Design review of an antibody Fv against SirA

The target is the response regulator SirA from Gammaproteobacteria, possibly a single domain of it: MPTFDKELDTSGLNCPMPVMKTKKMLQSLEAGQVLHLLATDVGTKSDIPALVNKTGDQIVETSEEGGKFHFYIRKAS

The starting Fv has these heavy and light variable domains: VH: QVQLQQSGPRLVRPSQTLSLTCAISGDSVSSDYAEWSWIRQSPSRGLEWLGRTINFLGWRNEYAVSVKSRITVNPDTSRNQFTLQLNSVTPEDTALYYCARAQQLGDDEALAYWGQGTLVTVSS VL: QSALTQPASVSGSPGQSITISCTGTSSDFGNFINVTWYQQHPDKAPKVLLYYVSSRPSGVSSRFSGSKSGNTASLTISGLQAEDQADYHCSSVTTGSIQVFGGGTKLTVL

Co-folded model of the target and the binder:
Amino acid sequence: MPTFDKELDTSGLNCPMPVMKTKKMLQSLEAGQVLHLLATDVGTKSDIPALVNKTGDQIVETSEEGGKFHFYIRKAS
Amino acid sequence: QVQLQQSGPRLVRPSQTLSLTCAISGDSVSSDYAEWSWIRQSPSRGLEWLGRTINFLGWRNEYAVSVKSRITVNPDTSRNQFTLQLNSVTPEDTALYYCARAQQLGDDEALAYWGQGTLVTVSS
Amino acid sequence: QSALTQPASVSGSPGQSITISCTGTSSDFGNFINVTWYQQHPDKAPKVLLYYVSSRPSGVSSRFSGSKSGNTASLTISGLQAEDQADYHCSSVTTGSIQVFGGGTKLTVL
Repeated sequence: MPTFDKELDTSGLNCPMPVMKTKKMLQSLEAGQVLHLLATDVGTKSDIPALVNKTGDQIVETSEEGGKFHFYIRKAS
Repeated sequence: QVQLQQSGPRLVRPSQTLSLTCAISGDSVSSDYAEWSWIRQSPSRGLEWLGRTINFLGWRNEYAVSVKSRITVNPDTSRNQFTLQLNSVTPEDTALYYCARAQQLGDDEALAYWGQGTLVTVSS
Repeated sequence: QSALTQPASVSGSPGQSITISCTGTSSDFGNFINVTWYQQHPDKAPKVLLYYVSSRPSGVSSRFSGSKSGNTASLTISGLQAEDQADYHCSSVTTGSIQVFGGGTKLTVL
């Protein structure tokens, strides 16, 4: 499991809220910092990769555990 | 200030298509992550969300199961509006129709901006 | 009928407290944390009263409060006033991102 600098839990929130909150949190990070995102909305499996591709940041790991989707996203330099 | 102005017919014949327009001022229909919805209200069913269009990593639509086979919601960026088309209407589609825009409120969204409503009767 | 169940009507006298319930299922709504309440006066569009179960928008009286227990959300109106006479609708979003309104509750202030 990667280390992270910030955590954002969007459990129980549905489209578009997980993506909007993730975008806002990523804007507050410094280059190289890692966000740990937790989500329960199945749409995040396609929407978070799409967001990250648009922003130019990097997903460094994903997993599914305990009924939640986990994303580790590194802020681009 | 976002404002929504509806237009469309008051009477539609059974089997025809109901078409309504919602003109937007104070915002753009193509605003990133803005959600544009249609809702109807009748005495027998109360408020009934019909569907939405949203510019959310590309244009995306979601429709209520009860109308999914007959409904289309489209943005119109050139006229800054969005439309409802409901095909093959029956008298059960008689209702007061609203357009609405969601607003982010804290960690949630709610339908905060509503049009004035259009009462549509479906009758021979 | 709606996947969110509300009582059809409630009534109360000025100064009393009343509670309106809104019940769904976990299969439809998951944790049931995206609950919105709307107030609707006659001939007007609905207005957001509460969101995220219990949060109040600016300008909404603290007499309106919300809570939930499991898959039942509750709107409580304390110190009932004549202008509270209206229809009240709950709403939530399914796990499939479909918005659902409850059947609505007509509040009569006696």

The site on SirA has a loop portion, made of Ser11 through Pro16 together with Thr40 and Asp41, and a helical portion. The helices offer hydrophobic side chains in Met17, Val19, Met20, Val42, Ala50 and Leu51, and charged ones in Lys21, Lys23, Asp47 and Lys54. Binder residues are labelled heavy or light and are numbered sequentially along each chain, not by an antibody scheme.

Every structure and every effect on binding here comes from a computer model's assessment of the interface, not from measurement. Each mutant is compared with the parent sequence, meaning the best design so far. Initially that is the starting Fv, which cannot be placed on SirA with confidence.

The first mutant, light Gly30→Val, is predicted to leave binding about the same. The swap puts a branched hydrophobic side chain in CDR-L1, but neither version has a reliable pose from which to read contacts. It is not carried forward.

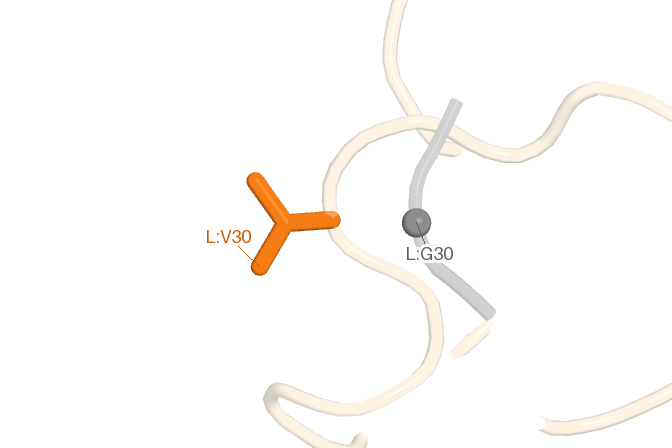
Light Gly30→Val is shown with the old binder laid onto the new pose, the old side chain gray and the new one orange, and no target residue (blue in close-ups) near enough to draw. Each close-up shows one of several predicted models, with close polar atoms joined by dashes; the description keeps to bonds found in a majority of the models.

Heavy Asp107→Trp is predicted to impair binding. A small acid in CDR-H3 becomes a bulky aromatic, so either the lost charge or the added size could be responsible. With both poses uncertain, the cause stays open.

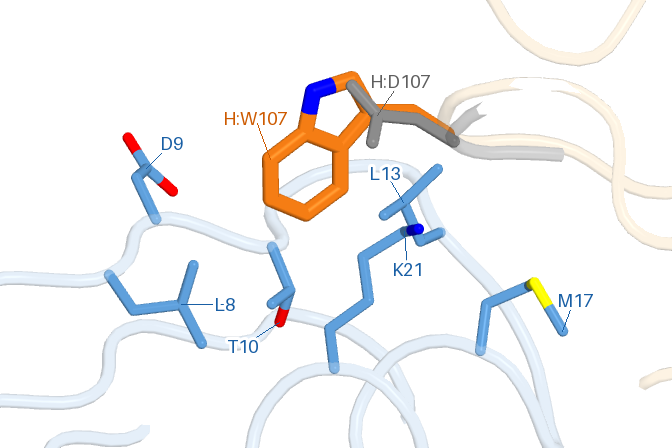
Heavy Asp107→Trp is shown with target Leu8, Asp9, Thr10, Leu13, Met17 and Lys21.

With heavy Arg60→Lys and light Thr95→Asn, the modelled interaction gets weaker. Lysine keeps the positive charge in CDR-H2 but offers fewer hydrogen-bond donors, while asparagine removes a β-branch in CDR-L3. No dependable contacts distinguish the two effects.

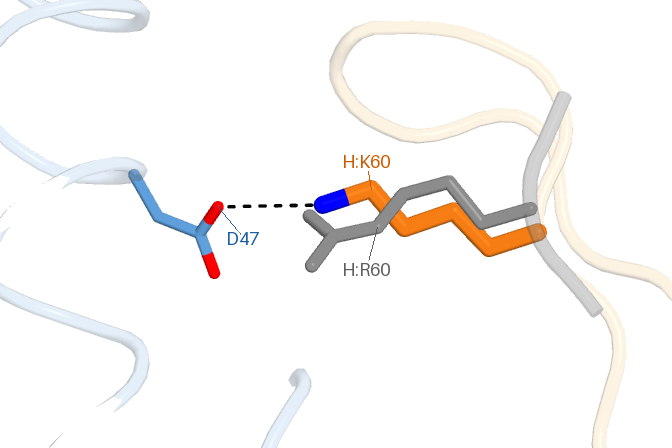
Heavy Arg60→Lys appears beside target Asp47.

Heavy Arg60→Leu, made alone, is predicted to be harmful. The pose is still unresolved, but this single swap suggests that the position prefers arginine's long, charged side chain to a shorter hydrophobic one.

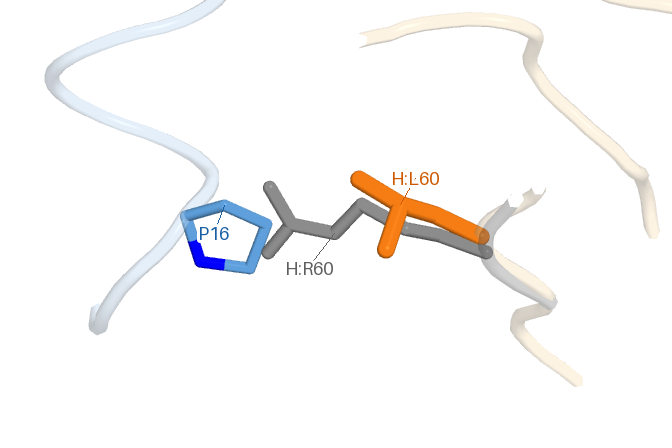
Heavy Arg60→Leu is drawn with target Pro16, the old binder overlaid on the new pose.

Pairing heavy Glu35→Val with light Ile33→Tyr weakens the modelled interaction. CDR-H1 loses an acid and CDR-L1 gains an aromatic ring. Without a settled pose, there are no contacts to explain the decline.

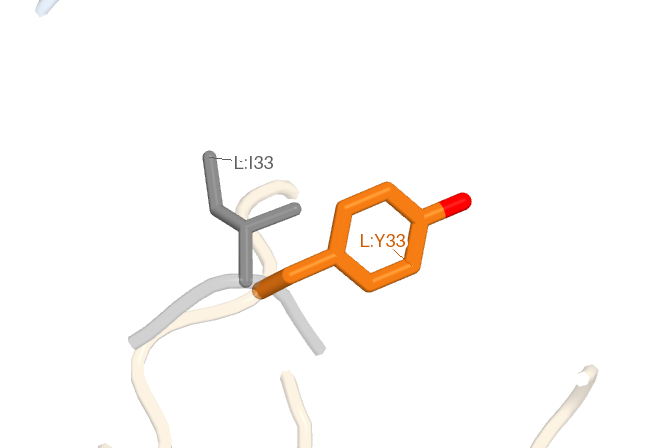
Light Ile33→Tyr is shown with the old binder overlaid on the new pose and no target residue within drawing range.

Heavy Phe56→Asn and heavy Gln104→Gly together are predicted to impair binding. One strips a ring from CDR-H2, and the other removes a side chain from CDR-H3 and may loosen that loop. Lost packing surface is a plausible cause, although the placement is too uncertain to show it.

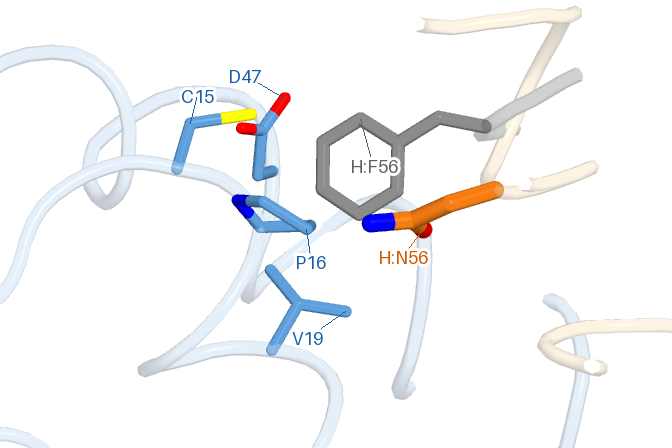
Heavy Phe56→Asn is shown with target Cys15, Pro16, Val19 and Asp47.

The neighbouring swaps heavy Asp32→His and heavy Tyr33→Asn are predicted to be harmful. They take a negative charge and a large aromatic side chain out of CDR-H1. The Fv still has no clear position, and either loss could matter.

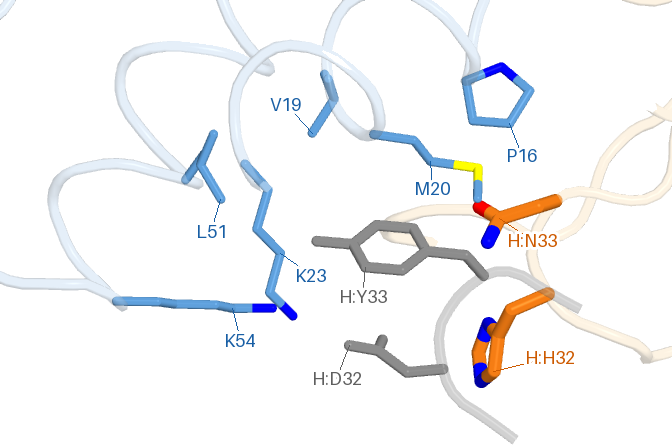
Heavy Asp32→His and Tyr33→Asn appear with target Pro16, Val19, Met20, Lys23, Leu51 and Lys54.

When heavy Tyr33→Gln is combined with heavy Ile54→Glu, the modelled interaction gets weaker. Both replace side chains suited to hydrophobic packing with strongly polar ones, in CDR-H1 and CDR-H2 respectively. That may suit the site's nonpolar surface poorly, but no trustworthy pose confirms it.

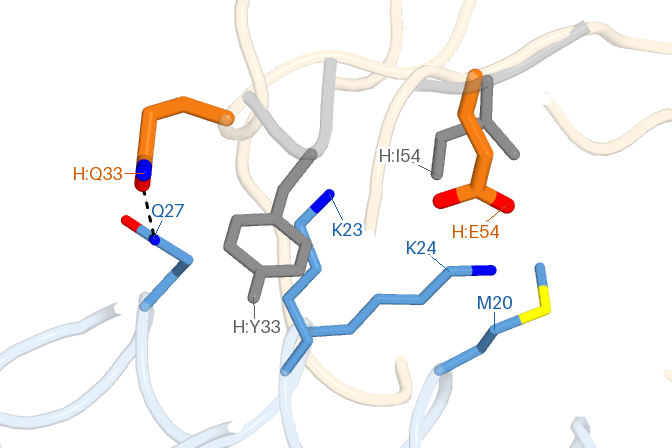
Heavy Tyr33→Gln and Ile54→Glu are drawn with target Met20, Lys23, Lys24 and Gln27, the old binder laid onto the new pose.

A mutant carrying heavy Arg60→Val and light Ser97→Tyr is predicted to bind less well. The result fits a preference for arginine at heavy position 60, though the much larger side chain in CDR-L3 could also contribute. The binding geometry remains undefined.

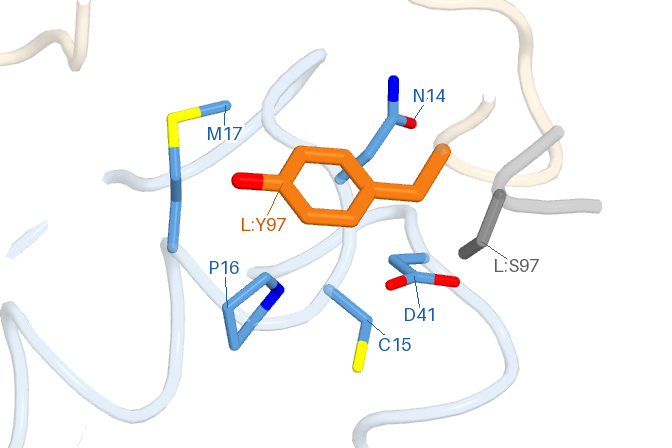
Light Ser97→Tyr is shown with target Asn14, Cys15, Pro16, Met17 and Asp41.

Heavy Asp107→Glu with light Asn34→Tyr is predicted to impair binding. The CDR-H3 acid grows by one methylene, and a small CDR-L1 amide becomes an aromatic ring. Charge is preserved, so size or shape may be at fault, but there are no reliable contacts to consult.

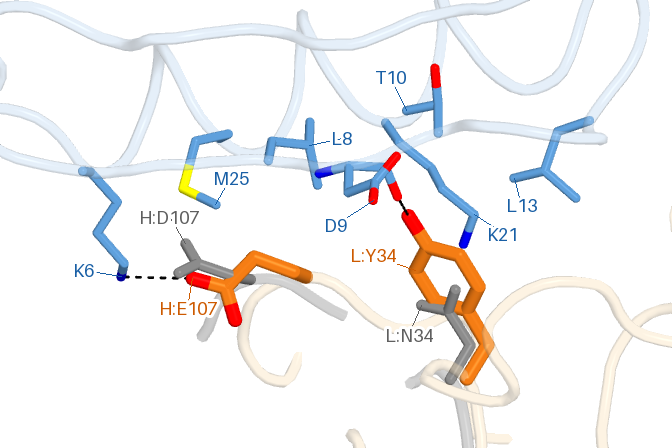
Light Asn34→Tyr and heavy Asp107→Glu appear with target Lys6, Leu8, Asp9, Thr10, Leu13, Lys21 and Met25, the old binder overlaid on the new pose.

Heavy Glu109→Asp makes the modelled interaction weaker. Shortening this CDR-H3 side chain holds the same negative charge closer to the backbone, and the uncertain pose does not reveal why that costs anything. The starting Fv is still the parent sequence.

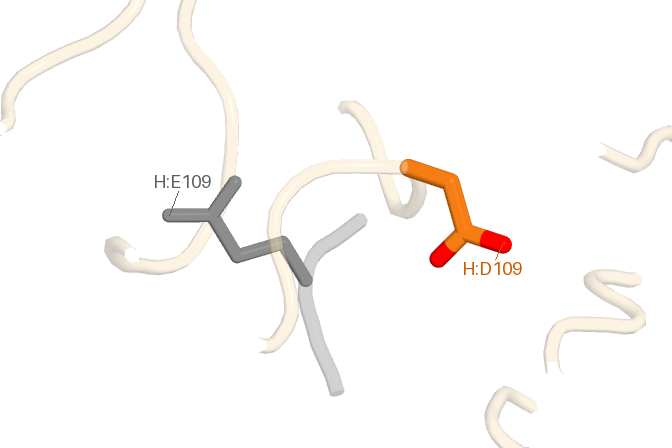
Heavy Glu109→Asp is shown with the old binder laid onto the new pose and no target residue close enough to include.

Heavy Glu109→Tyr with light Tyr52→Arg is predicted to improve binding, and both swaps enter the parent sequence. The Fv now takes a definite pose, in which heavy Tyr109 rests against target Pro16, Met17 and Met20. An aromatic face suits proline and methionine better than a carboxylate does, which could explain why tyrosine fares better than either acid. Light Arg52, in CDR-L2, has no consistent contact with the target. The tyrosine is therefore the more obvious explanation, but neither swap is tested alone.

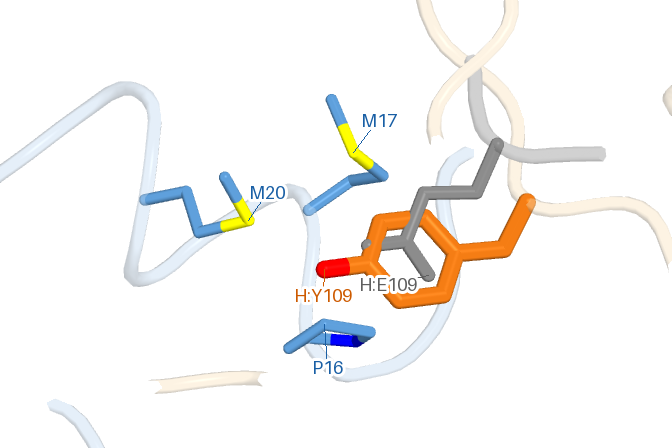
Heavy Glu109→Tyr is shown with target Pro16, Met17 and Met20.

Heavy Tyr33→Arg plus heavy Leu57→Ile is predicted to be very harmful. In the parent sequence, heavy Tyr33 covers target Pro16, Val19 and Met20, while heavy Leu57 in CDR-H2 lies along target Asp47, Ala50 and Leu51. The mutant can no longer be placed reliably. Arginine would bring a charge to a hydrophobic patch, and isoleucine's branch near the backbone might fit the helix less well, so either could contribute.

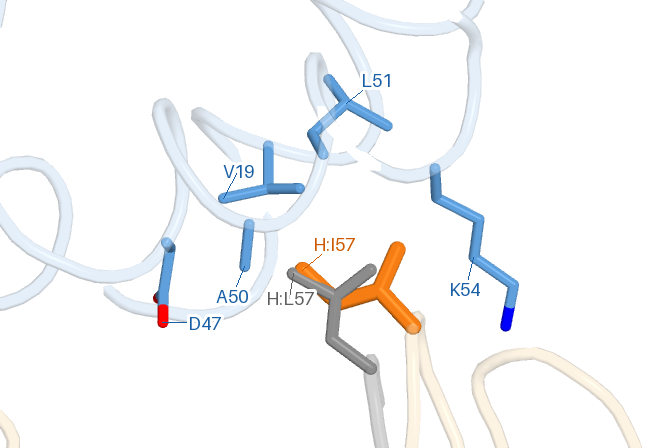
Heavy Leu57→Ile appears with target Val19, Asp47, Ala50, Leu51 and Lys54.

At the same positions, heavy Tyr33→Trp and heavy Leu57→Ser make the modelled interaction far weaker. The packing at both patches again gives way to an uncertain pose. Tryptophan remains aromatic but may be too large, and serine offers little of leucine's hydrophobic surface. The original pair seems important, although these double mutants cannot show which member matters more.

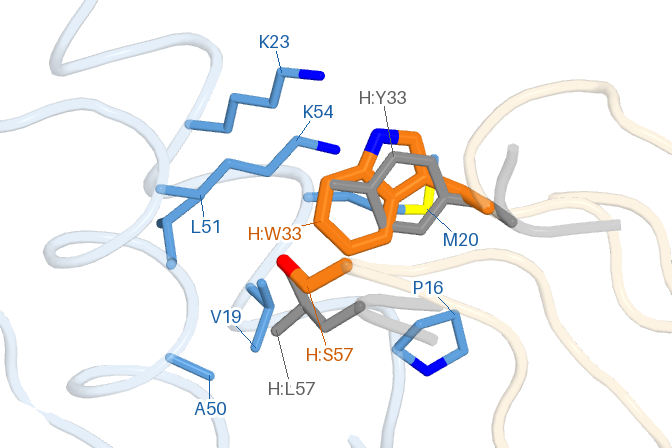
Heavy Tyr33→Trp and Leu57→Ser are drawn with target Pro16, Val19, Met20, Lys23, Ala50, Leu51 and Lys54.

Light Asn34→Gln is predicted to be harmless, with no real gain. Both amides only graze target Asn14, so the extra methylene appears to add nothing useful. The parent sequence keeps asparagine.

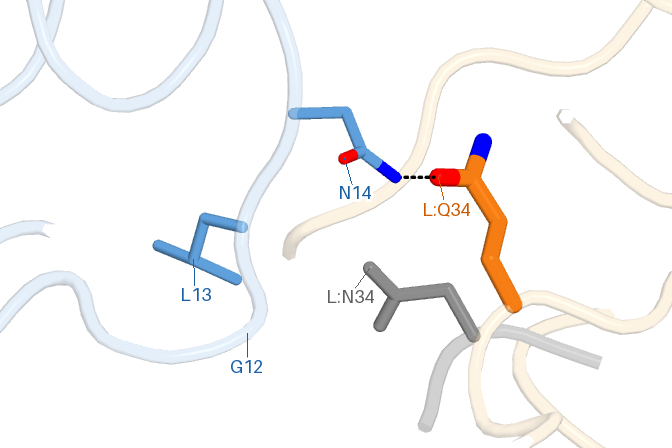
Light Asn34→Gln is shown with target Gly12, Leu13 and Asn14.

With heavy Asp32→Glu, the modelled interaction gets stronger. The CDR-H1 aspartate makes no lasting contact with SirA, whereas glutamate forms a salt bridge to target Lys23. Since the charge is unchanged and this is the only swap, the added reach is the likely reason. Heavy Glu32 is carried forward.

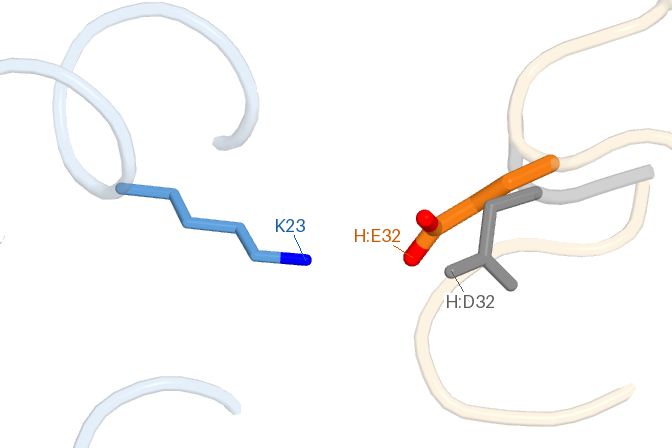
Heavy Asp32→Glu appears beside target Lys23.

Light Gly30→Val together with light Gly96→Ser is predicted to be helpful, and both join the parent sequence. Neither glycine engages the target consistently. Light Val30 now sits against target Gly12 and Thr40, while light Ser96 in CDR-L3 just brushes target Val42. Hydrogen bonds also appear nearby: light Asn34 and the backbone of light Thr94 bond to target Asn14, and light Thr95 pairs backbone to backbone with target Val42.

Replacing flexible glycines may steady both light-chain loops against the target. The same valine swap makes no predicted difference in the starting Fv, so it may need the established pose or the serine, or the serine may supply the gain.

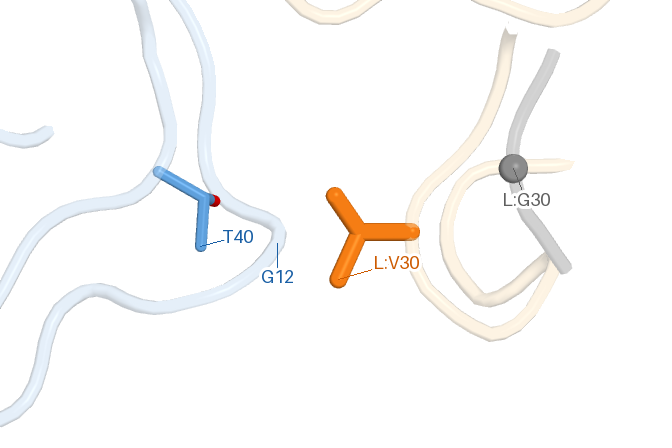
Light Gly30→Val is shown with target Gly12 and Thr40.

Light Ile33→Ser with light Ser97→Ile is predicted to impair binding severely. Light Ile33 lies against target Gly12, which the smaller serine scarcely reaches. Light Ser97 gives up a hydrogen bond to target Asp41 in exchange for isoleucine packing against target Val42. Light Val30 also loses its contacts with target Gly12 and Thr40, and light Asn34 loses its bond to target Asn14, suggesting that CDR-L1 is less well seated. The salt bridge from heavy Glu32 to target Lys23, missing from the model of the current parent sequence, returns but evidently does not compensate. The swaps cannot be judged separately, and neither is kept.

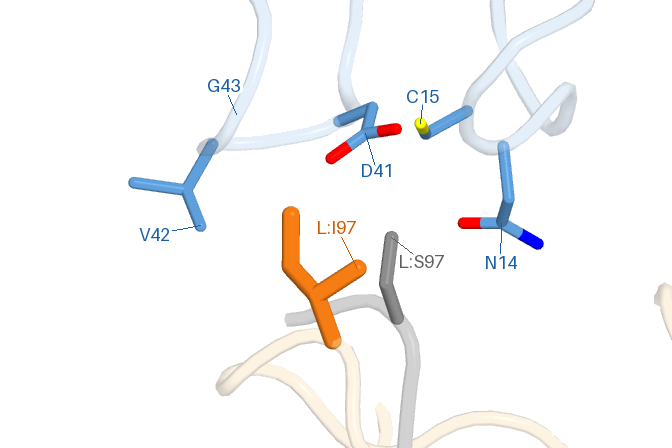
Light Ser97→Ile appears with target Asn14, Cys15, Asp41, Val42 and Gly43.

The best design overall carries heavy Asp32→Glu and Glu109→Tyr with light Gly30→Val, Tyr52→Arg and Gly96→Ser. Its predicted binding ranks far above that of the starting Fv, though confidence in the modelled interface is only moderate.

Its sequence is: VH: QVQLQQSGPRLVRPSQTLSLTCAISGDSVSSEYAEWSWIRQSPSRGLEWLGRTINFLGWRNEYAVSVKSRITVNPDTSRNQFTLQLNSVTPEDTALYYCARAQQLGDDYALAYWGQGTLVTVSS VL: QSALTQPASVSGSPGQSITISCTGTSSDFVNFINVTWYQQHPDKAPKVLLYRVSSRPSGVSSRFSGSKSGNTASLTISGLQAEDQADYHCSSVTTSSIQVFGGGTKLTVL

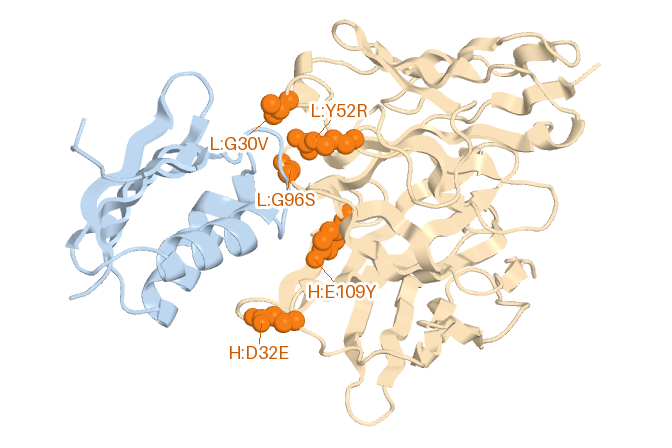
The whole final complex is shown with the target pale blue, the binder pale orange and the side chains that differ from the start as orange spheres.

Against SirA, the predictions favor aromatic and aliphatic heavy-chain residues gathered around target Pro16. Heavy Tyr33, Ile54, Phe56 and Tyr109 all meet that proline. Heavy Tyr33 extends to target Met20, heavy Phe56 to target Cys15, Val19 and Asp47, and heavy Tyr109 joins heavy Gln104 on target Met17. Heavy Leu57 continues the packing over target Ala50 and Leu51.

Around that patch, they favor complementary charges: heavy Arg60 opposite target Asp47, and heavy Asp107 opposite target Lys21. These salt bridges in the final model may explain why every mutant that alters either residue fares worse. Glutamate is preferred to aspartate at heavy position 32, although its bridge to target Lys23 comes and goes and is absent from the final model.

On the light chain, the favored pattern is branched hydrophobic side chains at positions 30 and 33 against target Gly12, an amide at position 34 for target Asn14, and a small hydroxyl at position 97 for target Asp41. The CDR-L3 backbone adds hydrogen bonds to target Asn14 and Val42.

The predictions argue against leucine at heavy position 60, tryptophan at heavy position 107 and aspartate at heavy position 109. On the less specific evidence of paired swaps, they also discourage making the heavy-chain hydrophobic cluster polar, replacing heavy Tyr33 and Leu57 together, and exchanging the hydrophobic and polar roles of light Ile33 and Ser97.